The starting design was a 67-residue minibinder that lay against mitogen-activated protein kinase 13 mainly through its third helix, with support from the following loop and fourth helix. All structures and outcomes described here were computed, not observed in experiments.

Target sequence: MSFIRKKGFYKQDVNKTAWELPKTYASPTHIGSGAYGAVCSAIDKRSGEKVAIKKLSRPFQSEIFAKRAYRELRLLKHMQHENVIGLLDVFTSASSPRNFQDFYLVMPFMQTDLQKIMGMEFSEDKIQYLVYQMLKGLKYIHSAGIVHRDLKPGNLAVNEDCELKILDFGLARHADPEMTGYVVTRWYRAPEVILNWMHYNQTVDIWSVGCIMAEMLTGKTLFKGKDYLDQLTQIFKVTGVPGADFVQKLKDKSAKSYIQSLPQTPKKDFTQLFPHASPQATDLLEKILELDVDKRLTAAQALAHPFFEPFRDPEEETEASQPFDDSLEHKKLTVDEWKQHIYKEIMNFSPIARKDSRRQSSMKLQ

Starting design: MEKEDLLDVIRKIMKKYGDKMEAFLEKAESEENPFLIYVFTAEFLEKHGVIPDDFEDFMELFTKYSQ

In silico complex, binder last:
Amino acid sequence: MSFIRKKGFYKQDVNKTAWELPKTYASPTHIGSGAYGAVCSAIDKRSGEKVAIKKLSRPFQSEIFAKRAYRELRLLKHMQHENVIGLLDVFTSASSPRNFQDFYLVMPFMQTDLQKIMGMEFSEDKIQYLVYQMLKGLKYIHSAGIVHRDLKPGNLAVNEDCELKILDFGLARHADPEMTGYVVTRWYRAPEVILNWMHYNQTVDIWSVGCIMAEMLTGKTLFKGKDYLDQLTQIFKVTGVPGADFVQKLKDKSAKSYIQSLPQTPKKDFTQLFPHASPQATDLLEKILELDVDKRLTAAQALAHPFFEPFRDPEEETEASQPFDDSLEHKKLTVDEWKQHIYKEIMNFSPIARKDSRRQSSMKLQ
Amino acid sequence: MEKEDLLDVIRKIMKKYGDKMEAFLEKAESEENPFLIYVFTAEFLEKHGVIPDDFEDFMELFTKYSQ
């Protein structure tokens, strides 16, 4: 076995696993692990800032794992927005494609996520600021032609300055046991993902924002379904069972038949569902928890809602400069072909010069 | 398109991901509404981390069956 290591790398055990890092990253400390790999925190000696480093161990086990690793790398390289997780660095200790086994993704360190803090009481100004940032991130993501499809509190990283980043763009969970995010994912899923699965648009993510906002307002999961059909039942208890106008838009005859078999229920009054919410919060929720995708607000339309007036800055509501190119993902490639593409993407990574945005935040998470 | 064609696609997907799905296949065979077959299958596959390529093949054939 040939051992070849790039100059400027060192080896250290992190939680009983060997890590090979550039010397610019110091003091690696384990923070999590799972089927996706392991994550540590570290200090970037160049800036003095804390970073998160994700190790992708042997992603070349199968075409499935390799394709997933390629997708994650390409999406992270594409994202350049303050409210979307991006890539600070990517590296491998391998000196050639022949000995390429592992690679590492460097991302901004985020103190927590919204799932971990959902039990706190959120003042309306925190809800305004957090939801505003979600929508800015989604406007950017959607302008690139990307749909997240799995937006939930656990995919929303938050730091102590109440700054928010969207992560985990539609990653499958095939490698994890039954205890992964599967149990909670359906609660934030738009009903058309179940009813009309091949014919939904980017506003599925806006539905998820509505569910998350409602949960921050009440402290309770809005639509806590036990399975997919119960999820629809929970939604329809609030929105009412949809009428003929909605049903005629469904393309699946058997889905139409199912909806038509349900006992009629009226839409609930959102002022009664959210009695402590301001009228502007209630109005926004009604417009984003809308069953009809033609009527549901887009991210851009939601950003213009009066609820965000205290925080709105249209200059920060930017769009992607380029659409995301996913053309390679539609091809059937071998593991070795995926490996070559991933190696190439690592080697051609160029960090974008960023503005010095050090600022004293006026809002604290706690 | 017949229900057996849809069930054959389900069997093909299950073979890729293990034989632990026999009880699910029996449930799918007993269900008459194709939408309910889709919902139960989609839920089962997501619980077991099925990749999009196999899921998309199922959904394409399922769309034909449900017409």
């Amino acid at each position: 076995m040939s051992f070849i290591r790039k100059k400027g790398f060192y080896k250290q055990d992190v939680n009983k696993t060997a890590w090979e890092l550039p010397k610019t990253y110091a003091s690696p400390t384990h923070i999590g692990s799972g089927a996706y790999g392991a994550v540590c925190s570290a200090i970037d000696k160049r800036s003095g800032e804390k970073v998160a480093i994700k190790k992708l161990s042997r992603p070349f086990q199968s075409e499935i794992f390799a394709k997933r690793a390629y997708r994650e790398l390409r999406l992270l390289k594409h994202m350049q927005h303050e409210n979307v997780i991006g890539l600070l660095d990517v590296f491998t200790s391998a000196s050639s494609p022949r000995n390429f086994q592992d690679f590492y993704l460097v991302m901004p360190f985020m103190q927590t996520d919204l799932q971990k803090i959902m039990g706190m009481e959120f003042s309306e100004d925190k809800i305004q600021y957090l939801v505003y940032q979600m929508l800015k991130g989604l406007k950017y993501i959607h302008s690139a032609g990307i749909v997240h499809r799995d937006l939930k509190p656990g995919n929303l990283a938050v730091n102590e300055d109440c700054e928010l980043k969207i992560l985990d763009f539609g990653l499958a969970r095939h490698a994890d046991p039954e205890m992964t995010g599967y149990v909670v994912t359906r609660w934030y899923r738009a009903p058309e993902v179940i009813l009309n699965w091949m014919h939904y648009n980017q506003t599925v993510d806006i539905w998820s924002v509505g569910c998350i906002m409602a949960e921050m307002l009440t402290g309770k999961t809005l639509f806590k379904g036990k399975d997919y059909l119960d999820q629809l039942t929970q939604i329809f208890k609030v929105t009412g069972v949809p009428g003929a106008d909605f049903v005629q838009k469904l393309k699946d005859k058997s889905a139409k038949s199912y909806i038509q078999s349900l006992p009629q229920t009226p839409k609930k009054d959102f002022t009664q569902l959210f009695p402590h919410a301001s009228p502007q919060a209630t109005d926004l929720l009604e417009k984003i928890l809308e069953l009809d995708v033609d009527k549901r607000l887009t991210a851009a339309q939601a950003l213009a809602h009066p609820f965000f007036e205290p925080f709105r800055d249209p200059e920060e509501e930017t769009e992607a400069s380029q659409p995301f190119d996913d053309s390679l993902e539609h091809k059937k490639l071998t593991v070795d072909e995926w490996k070559q593409h991933i190696y190439k993407e690592i080697m051609n990574f160029s960090p974008i010069a960023r503005k010095d945005s050090r600022r004293q935040s006026s809002m604290k998470l706690q | 398109m017949e229900k057996e064609d849809l069930l054959d696609v389900i069997r093909k997907i299950m073979k890729k991901y293990g034989d632990k799905m026999e009880a699910f296949l029996e449930k799918a065979e007993s269900e008459e509404n194709p939408f309910l077959i889709y919902v139960f299958t989609a839920e089962f596959l997501e619980k077991h981390g099925v990749i999009p390529d196999d899921f998309e093949d199922f959904m394409e054939l399922f769309t034909k069956y449900s017409q």

On the third helix, binder Phe35 sat among target Ile194, Leu195, Ser254, Ala255 and Tyr258, while binder Leu36, Val39 and Phe40 gathered around target Leu229. Farther along, binder Glu43 and Glu46 made hydrogen bonds to target Tyr228. The target's Trp197 lay against binder Tyr38, Met59 and Phe62. Each trial applied one or two replacements to the baseline, meaning the best design up to that point.

## Trial 1: Positions 53 and 66

The replacements p.Asp53Glu and p.Ser66Asn gave a design predicted to match the baseline. Lengthening binder residue 53 exchanged a salt bridge with target Lys67 for packing against target Ile64. Binder Ser66 had only grazed the target, whereas the longer asparagine formed hydrogen bonds with target Asp252 and Ser254. The gains and losses may have cancelled, or each may have mattered little. Neither replacement was kept.

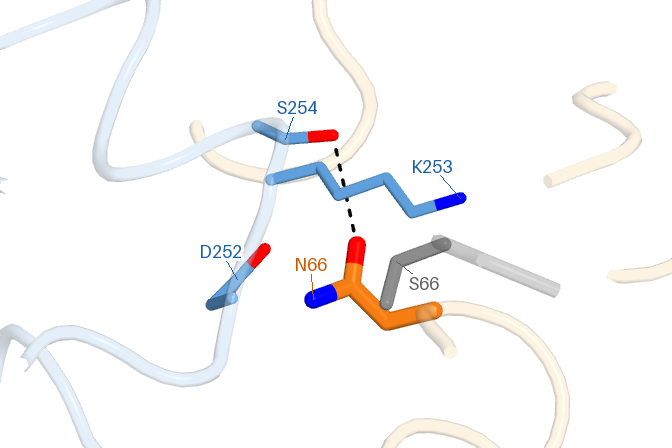
The p.Ser66Asn site, with the old side chain in gray, the new one in orange, and target Asp252, Lys253 and Ser254 in blue. Only one of the repeated predictions is pictured each time, with dashes for its possible hydrogen bonds; a bond that most other predictions lack is treated as absent in the text.

## Trial 2: Positions 39 and 43

In terms of predicted binding, p.Val39Leu with p.Glu43Asp made the binder superior to the baseline. Binder Leu39 met target Tyr228 and Leu229 as valine had, but with a larger nonpolar side chain. Binder Asp43 preserved the hydrogen bond to the backbone of target Tyr228, although it lay near the like charge of target Asp227. Binder Ala42 and Glu46 also settled against that tyrosine, and binder Phe35 reached target Leu232, while binder Phe40 left target Leu229. Closer seating of the helix plausibly outweighed the repulsion, though neither replacement could be credited alone. Both were carried forward.

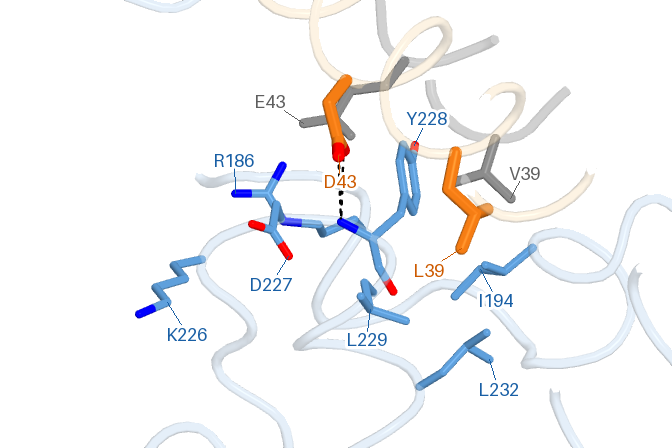
The p.Glu43Asp and p.Val39Leu sites, with target residues including Asp227, Tyr228 and Leu229.

## Trial 3: Positions 35 and 48

Against the baseline, p.Phe35Asn with p.His48Tyr was predicted to bind far more weakly. Binder Phe35 had rested in a largely nonpolar patch formed by target Leu195, Leu232, Ser254, Ala255 and Tyr258, whereas binder His48 had no lasting partner on the target. The variant could not be placed reliably, so its contacts were unknown. Exchanging an enclosed aromatic ring for a small polar amide was the likelier cause, although it was not tested separately. The baseline stood.

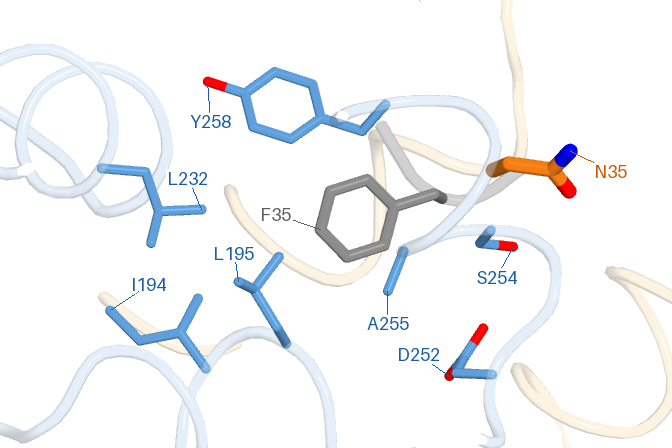
The p.Phe35Asn site, with target residues including Leu195, Leu232, Ala255 and Tyr258.

## Trial 4: Positions 43 and 62

The pair p.Asp43Phe and p.Phe62Thr roughly matched the baseline in predicted binding. Binder Phe43 lay against target Arg186 and Asp227, removing the charge conflict but also the hydrogen bond to the backbone of target Tyr228. Binder residue 62 stayed marginal, brushing target Asp252 before and Asn196 afterward. The binder shifted, and its Asp53 paired with target Arg68. These exchanges apparently balanced, and neither replacement was retained.

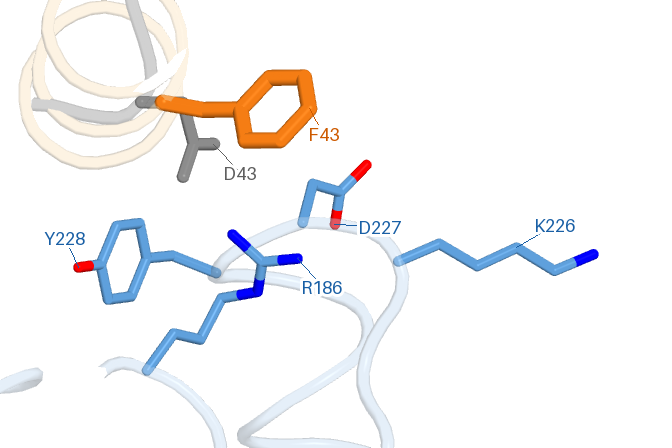
The p.Asp43Phe site beside target Arg186, Lys226, Asp227 and Tyr228.

## Trial 5: Position 42

The replacement p.Ala42Leu was expected to make the binder superior to the baseline. Binder residue 42, on the third helix, touched target Tyr228 both before and after, and the binder adjusted its placement. Leucine offers an aromatic ring much more nonpolar surface than alanine's methyl group does, so fuller packing was a reasonable explanation. Leu42 entered the baseline.

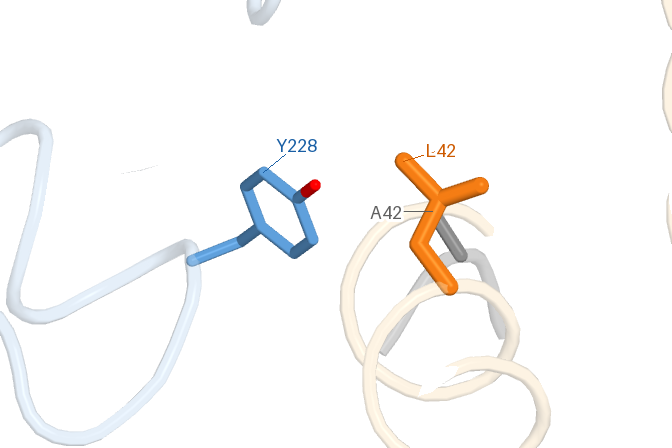
The p.Ala42Leu site beside target Tyr228.

## Trial 6: Position 21

Compared with the baseline, p.Met21Asp gave stronger predicted binding. This binder loop position had no persistent contact with the target as either methionine or aspartate. The pose nevertheless moved, bringing a backbone hydrogen bond from binder Phe35 to target Ser254 and a salt bridge between binder Asp54 and target Arg68. The effect was presumably indirect, and the contacts did not reveal how it arose. The replacement was kept.

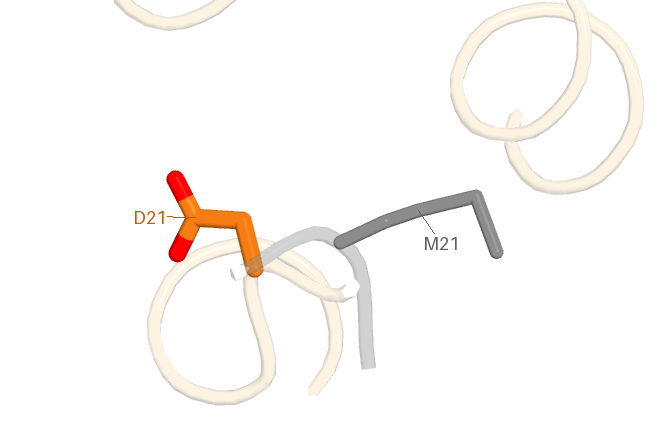
The p.Met21Asp site, with no target residue near enough to be drawn.

## Trial 7: Positions 62 and 63

Together, p.Phe62Met and p.Thr63Glu were predicted to outperform the baseline by a wide margin. On the fourth helix, binder Phe62 had merely skimmed target Asp252, but Met62 packed against target Met198. Binder residue 63 remained at the fringe of that same methionine. Elsewhere, binder Met1 engaged target Asp252, and binder Tyr38 traded packing on target Trp197 for a hydrogen bond to the backbone of target Ile194. The backbone bond of binder Phe35 was lost.

A flexible nonpolar chain may have fitted this surface better than a rigid ring, although the share of each replacement was unresolved. Both were carried forward.

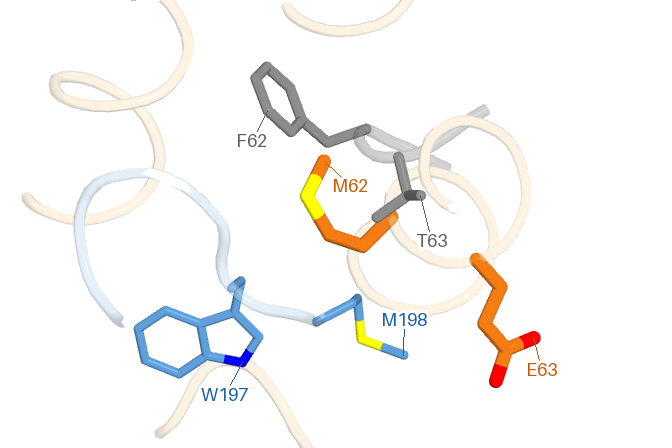
The p.Phe62Met and p.Thr63Glu sites near target Trp197 and Met198, with the old binder laid onto the new pose.

## Trial 8: Positions 1 and 34

For binding the target, p.Met1Tyr with p.Pro34Asp was predicted to be far inferior to the baseline. Binder Tyr1 lost the packing and backbone hydrogen bond that methionine had made with target Asp252. Binder Pro34 had rested on target Ser254, which aspartate scarcely reached. As the pose changed, binder Tyr38 lost its bond to target Ile194, and binder Leu42 and Pro52 parted from target Trp197. Proline may have helped shape the start of the third helix, but either replacement could have unsettled the interface. Both were discarded.

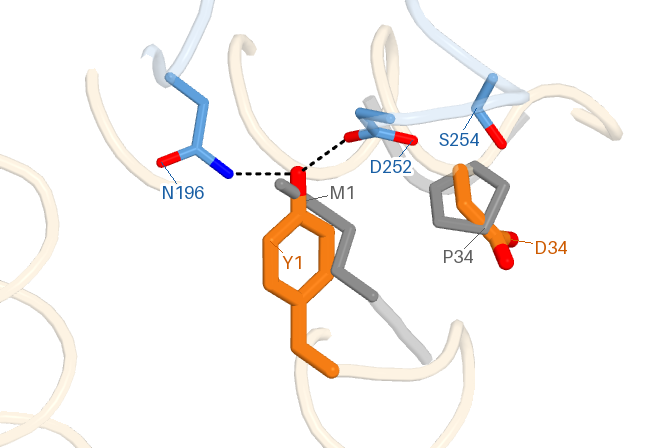
The p.Met1Tyr and p.Pro34Asp sites, with target Asn196, Asp252 and Ser254.

## Trial 9: Positions 42 and 46

Set against the baseline, p.Leu42Tyr with p.Glu46Gln gave much weaker modelled binding. Binder Leu42 had by now spanned target Trp197 and Tyr228. Tyrosine kept the latter contact and hydrogen-bonded to target Arg189, but gave up the tryptophan. Neutral Gln46 in the binder could not maintain glutamate's salt bridge with target Arg186. The binder also shifted, losing the hydrogen bonds of its Met1 and Tyr38. The new polar contact seemed poor compensation, although the damage could not be assigned to one position. The baseline was unchanged.

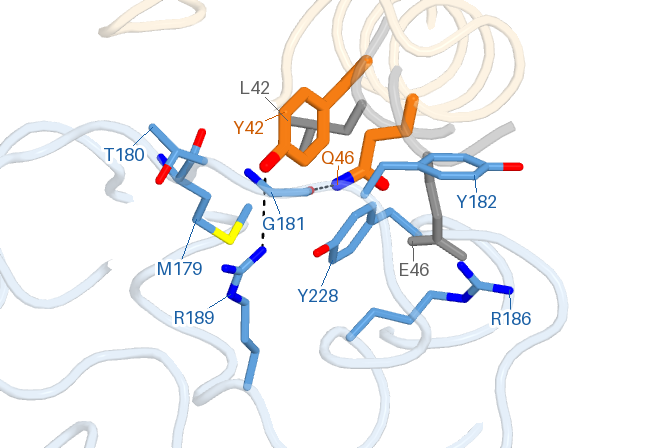
The p.Leu42Tyr and p.Glu46Gln sites, with target residues including Tyr182, Arg186, Arg189 and Tyr228.

## Trial 10: Position 42

The single replacement p.Leu42Arg was predicted to underperform the baseline. Binder Arg42 still lay against target Tyr228, but it brought a positive charge close to target Arg189 and no longer touched target Trp197. Binder Pro52, Asp53 and Met59 also lost that tryptophan, although binder Met1 and Tyr38 gained it. Taken with the alanine and tyrosine variants, this suggested a preference for a sizeable, uncharged aliphatic side chain. Leu42 stayed.

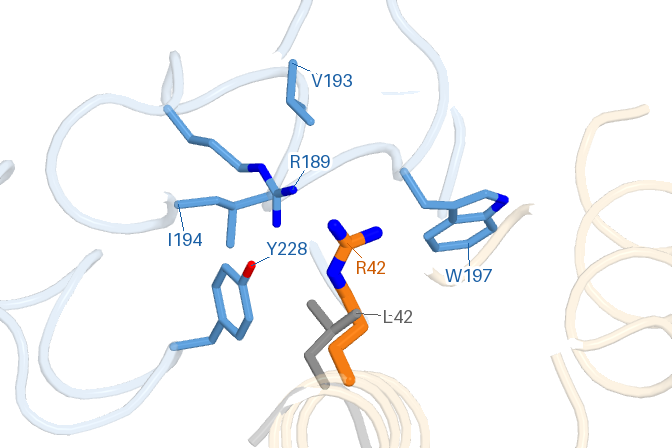
The p.Leu42Arg site, with target residues including Arg189, Trp197 and Tyr228.

## Trial 11: Position 38

In computed binding, p.Tyr38Leu left the binder far inferior to the baseline. Binder Tyr38 had hydrogen-bonded to the backbone of target Ile194, whereas leucine, shorter and lacking a hydroxyl, found no stable partner. The pose shifted, separating binder Met1 from target Asp252 and breaking a salt bridge between binder Asp53 and target Arg149. Tyrosine's reach and polar tip probably helped hold the wider interface in register. The replacement was rejected.

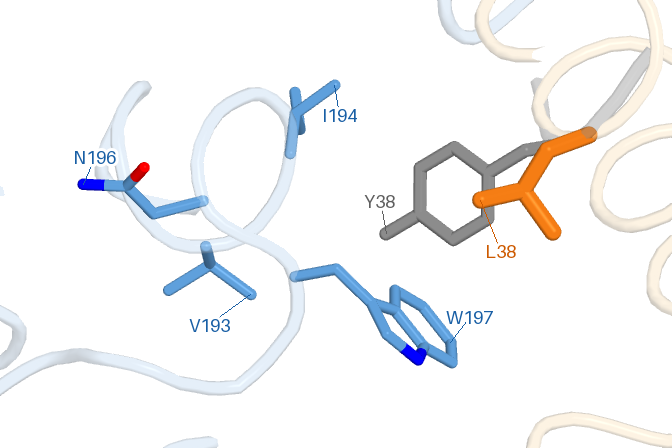
The p.Tyr38Leu site beside target Val193, Ile194, Asn196 and Trp197.

## Trial 12: Position 59

Relative to the baseline, p.Met59Val was about equivalent in predicted binding. Binder Met59 had lain across target Trp197 and Met198, and the shorter valine held neither. Binder Ser66 also lost touch with target Met198. The contacts did not explain why these losses cost so little, though neighboring binder residues may have covered the patch well enough. Met59 was retained.

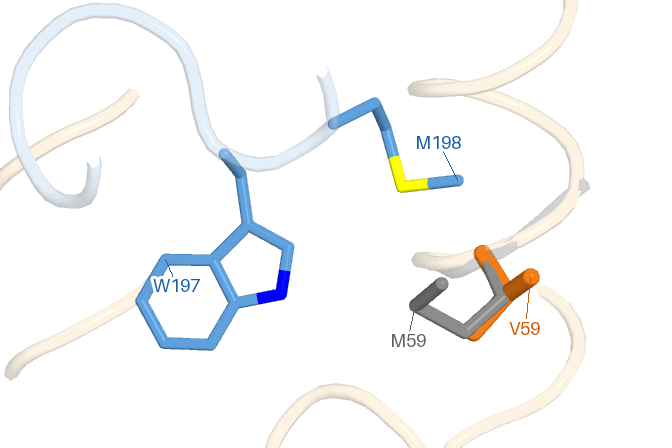
The p.Met59Val site beside target Trp197 and Met198.

## Trial 13: Positions 40 and 51

The combination of p.Phe40Leu and p.Ile51His was predicted to outperform the baseline. Binder residue 40 had no consistent target contact in either form. In the binder's loop, His51 preserved isoleucine's packing against target Arg173 and added a hydrogen bond to target Asp150. Binder Asn33 and Tyr38 gained packing on target Ser254 and Trp197, respectively. An imidazole, able both to pack and to hydrogen-bond, plausibly suited this charged region, but a contribution from Leu40 could not be excluded. Both replacements were kept.

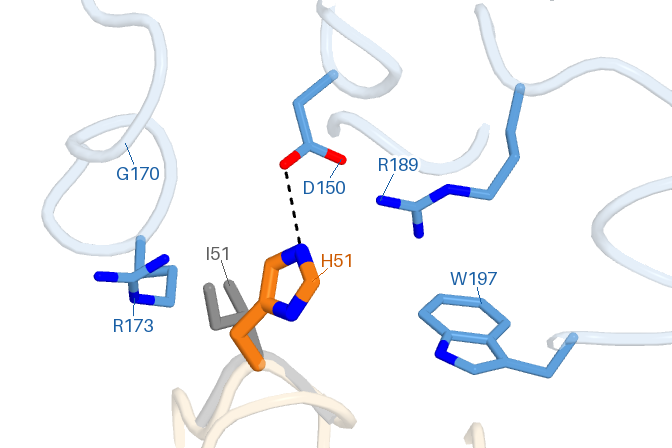
The p.Ile51His site, with target residues including Asp150, Arg173 and Arg189.

## Trial 14: Position 62

The replacement p.Met62Gln was expected to make the binder inferior to the baseline. Binder Met62 had covered target Trp197 and Met198, while glutamine only brushed target Asn196. Binder Met1 and Tyr38 lost their hydrogen bonds to target Asp252 and Ile194, although binder His51 gained one to target Arg189. Because glutamine resembles methionine in length and flexibility, the result pointed to nonpolar character as an important property here. Met62 remained.

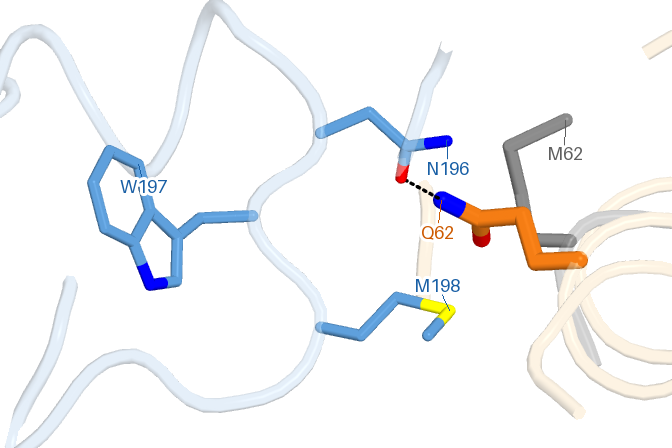
The p.Met62Gln site beside target Asn196, Trp197 and Met198.

## The resulting design and the target's preferences

The best design overall came from trial 13 and was predicted to bind far better than the start, with a confidently modelled interface. It carried p.Met21Asp, p.Val39Leu, p.Phe40Leu, p.Ala42Leu, p.Glu43Asp, p.Ile51His, p.Phe62Met and p.Thr63Glu.

Final design: MEKEDLLDVIRKIMKKYGDKDEAFLEKAESEENPFLIYLLTLDFLEKHGVHPDDFEDFMELMEKYSQ

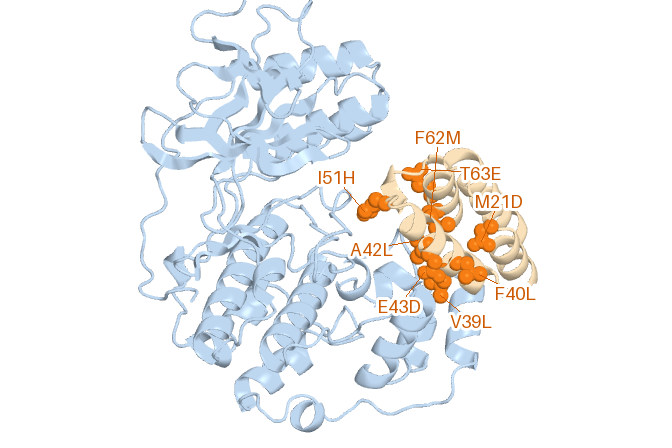
The whole final complex, with the target in pale blue, the binder in pale orange and the side chains that differ from the start as orange spheres.

The predictions favored a binder with a largely nonpolar face on its third helix: an aromatic ring at position 35 against target Leu195, Leu232 and Tyr258, and leucines at 39 and 42 against target Tyr228. They also favored tyrosine at binder position 38, reaching the backbone of target Ile194, and a flexible nonpolar chain at binder position 62, over target Trp197 and Met198. Of these, positions 38, 42 and 62 had the firmest support, since each was varied alone. Around this core, the preferred design met target Arg186, Arg149 and Arg68 with its own Glu46, Asp53 and Asp54, and target Asp150 with its His51. Aspartate was also favored at binder position 21, away from the interface, while positions 43 and 59 appeared tolerant.

The predictions argued against a positive charge at binder position 42, a shorter aliphatic chain at 38 and a polar amide at 62. On the less specific evidence of paired replacements, they also argued against giving up the binder's Phe35 ring, its Glu46 charge, or the contacts of its Met1 and Pro34.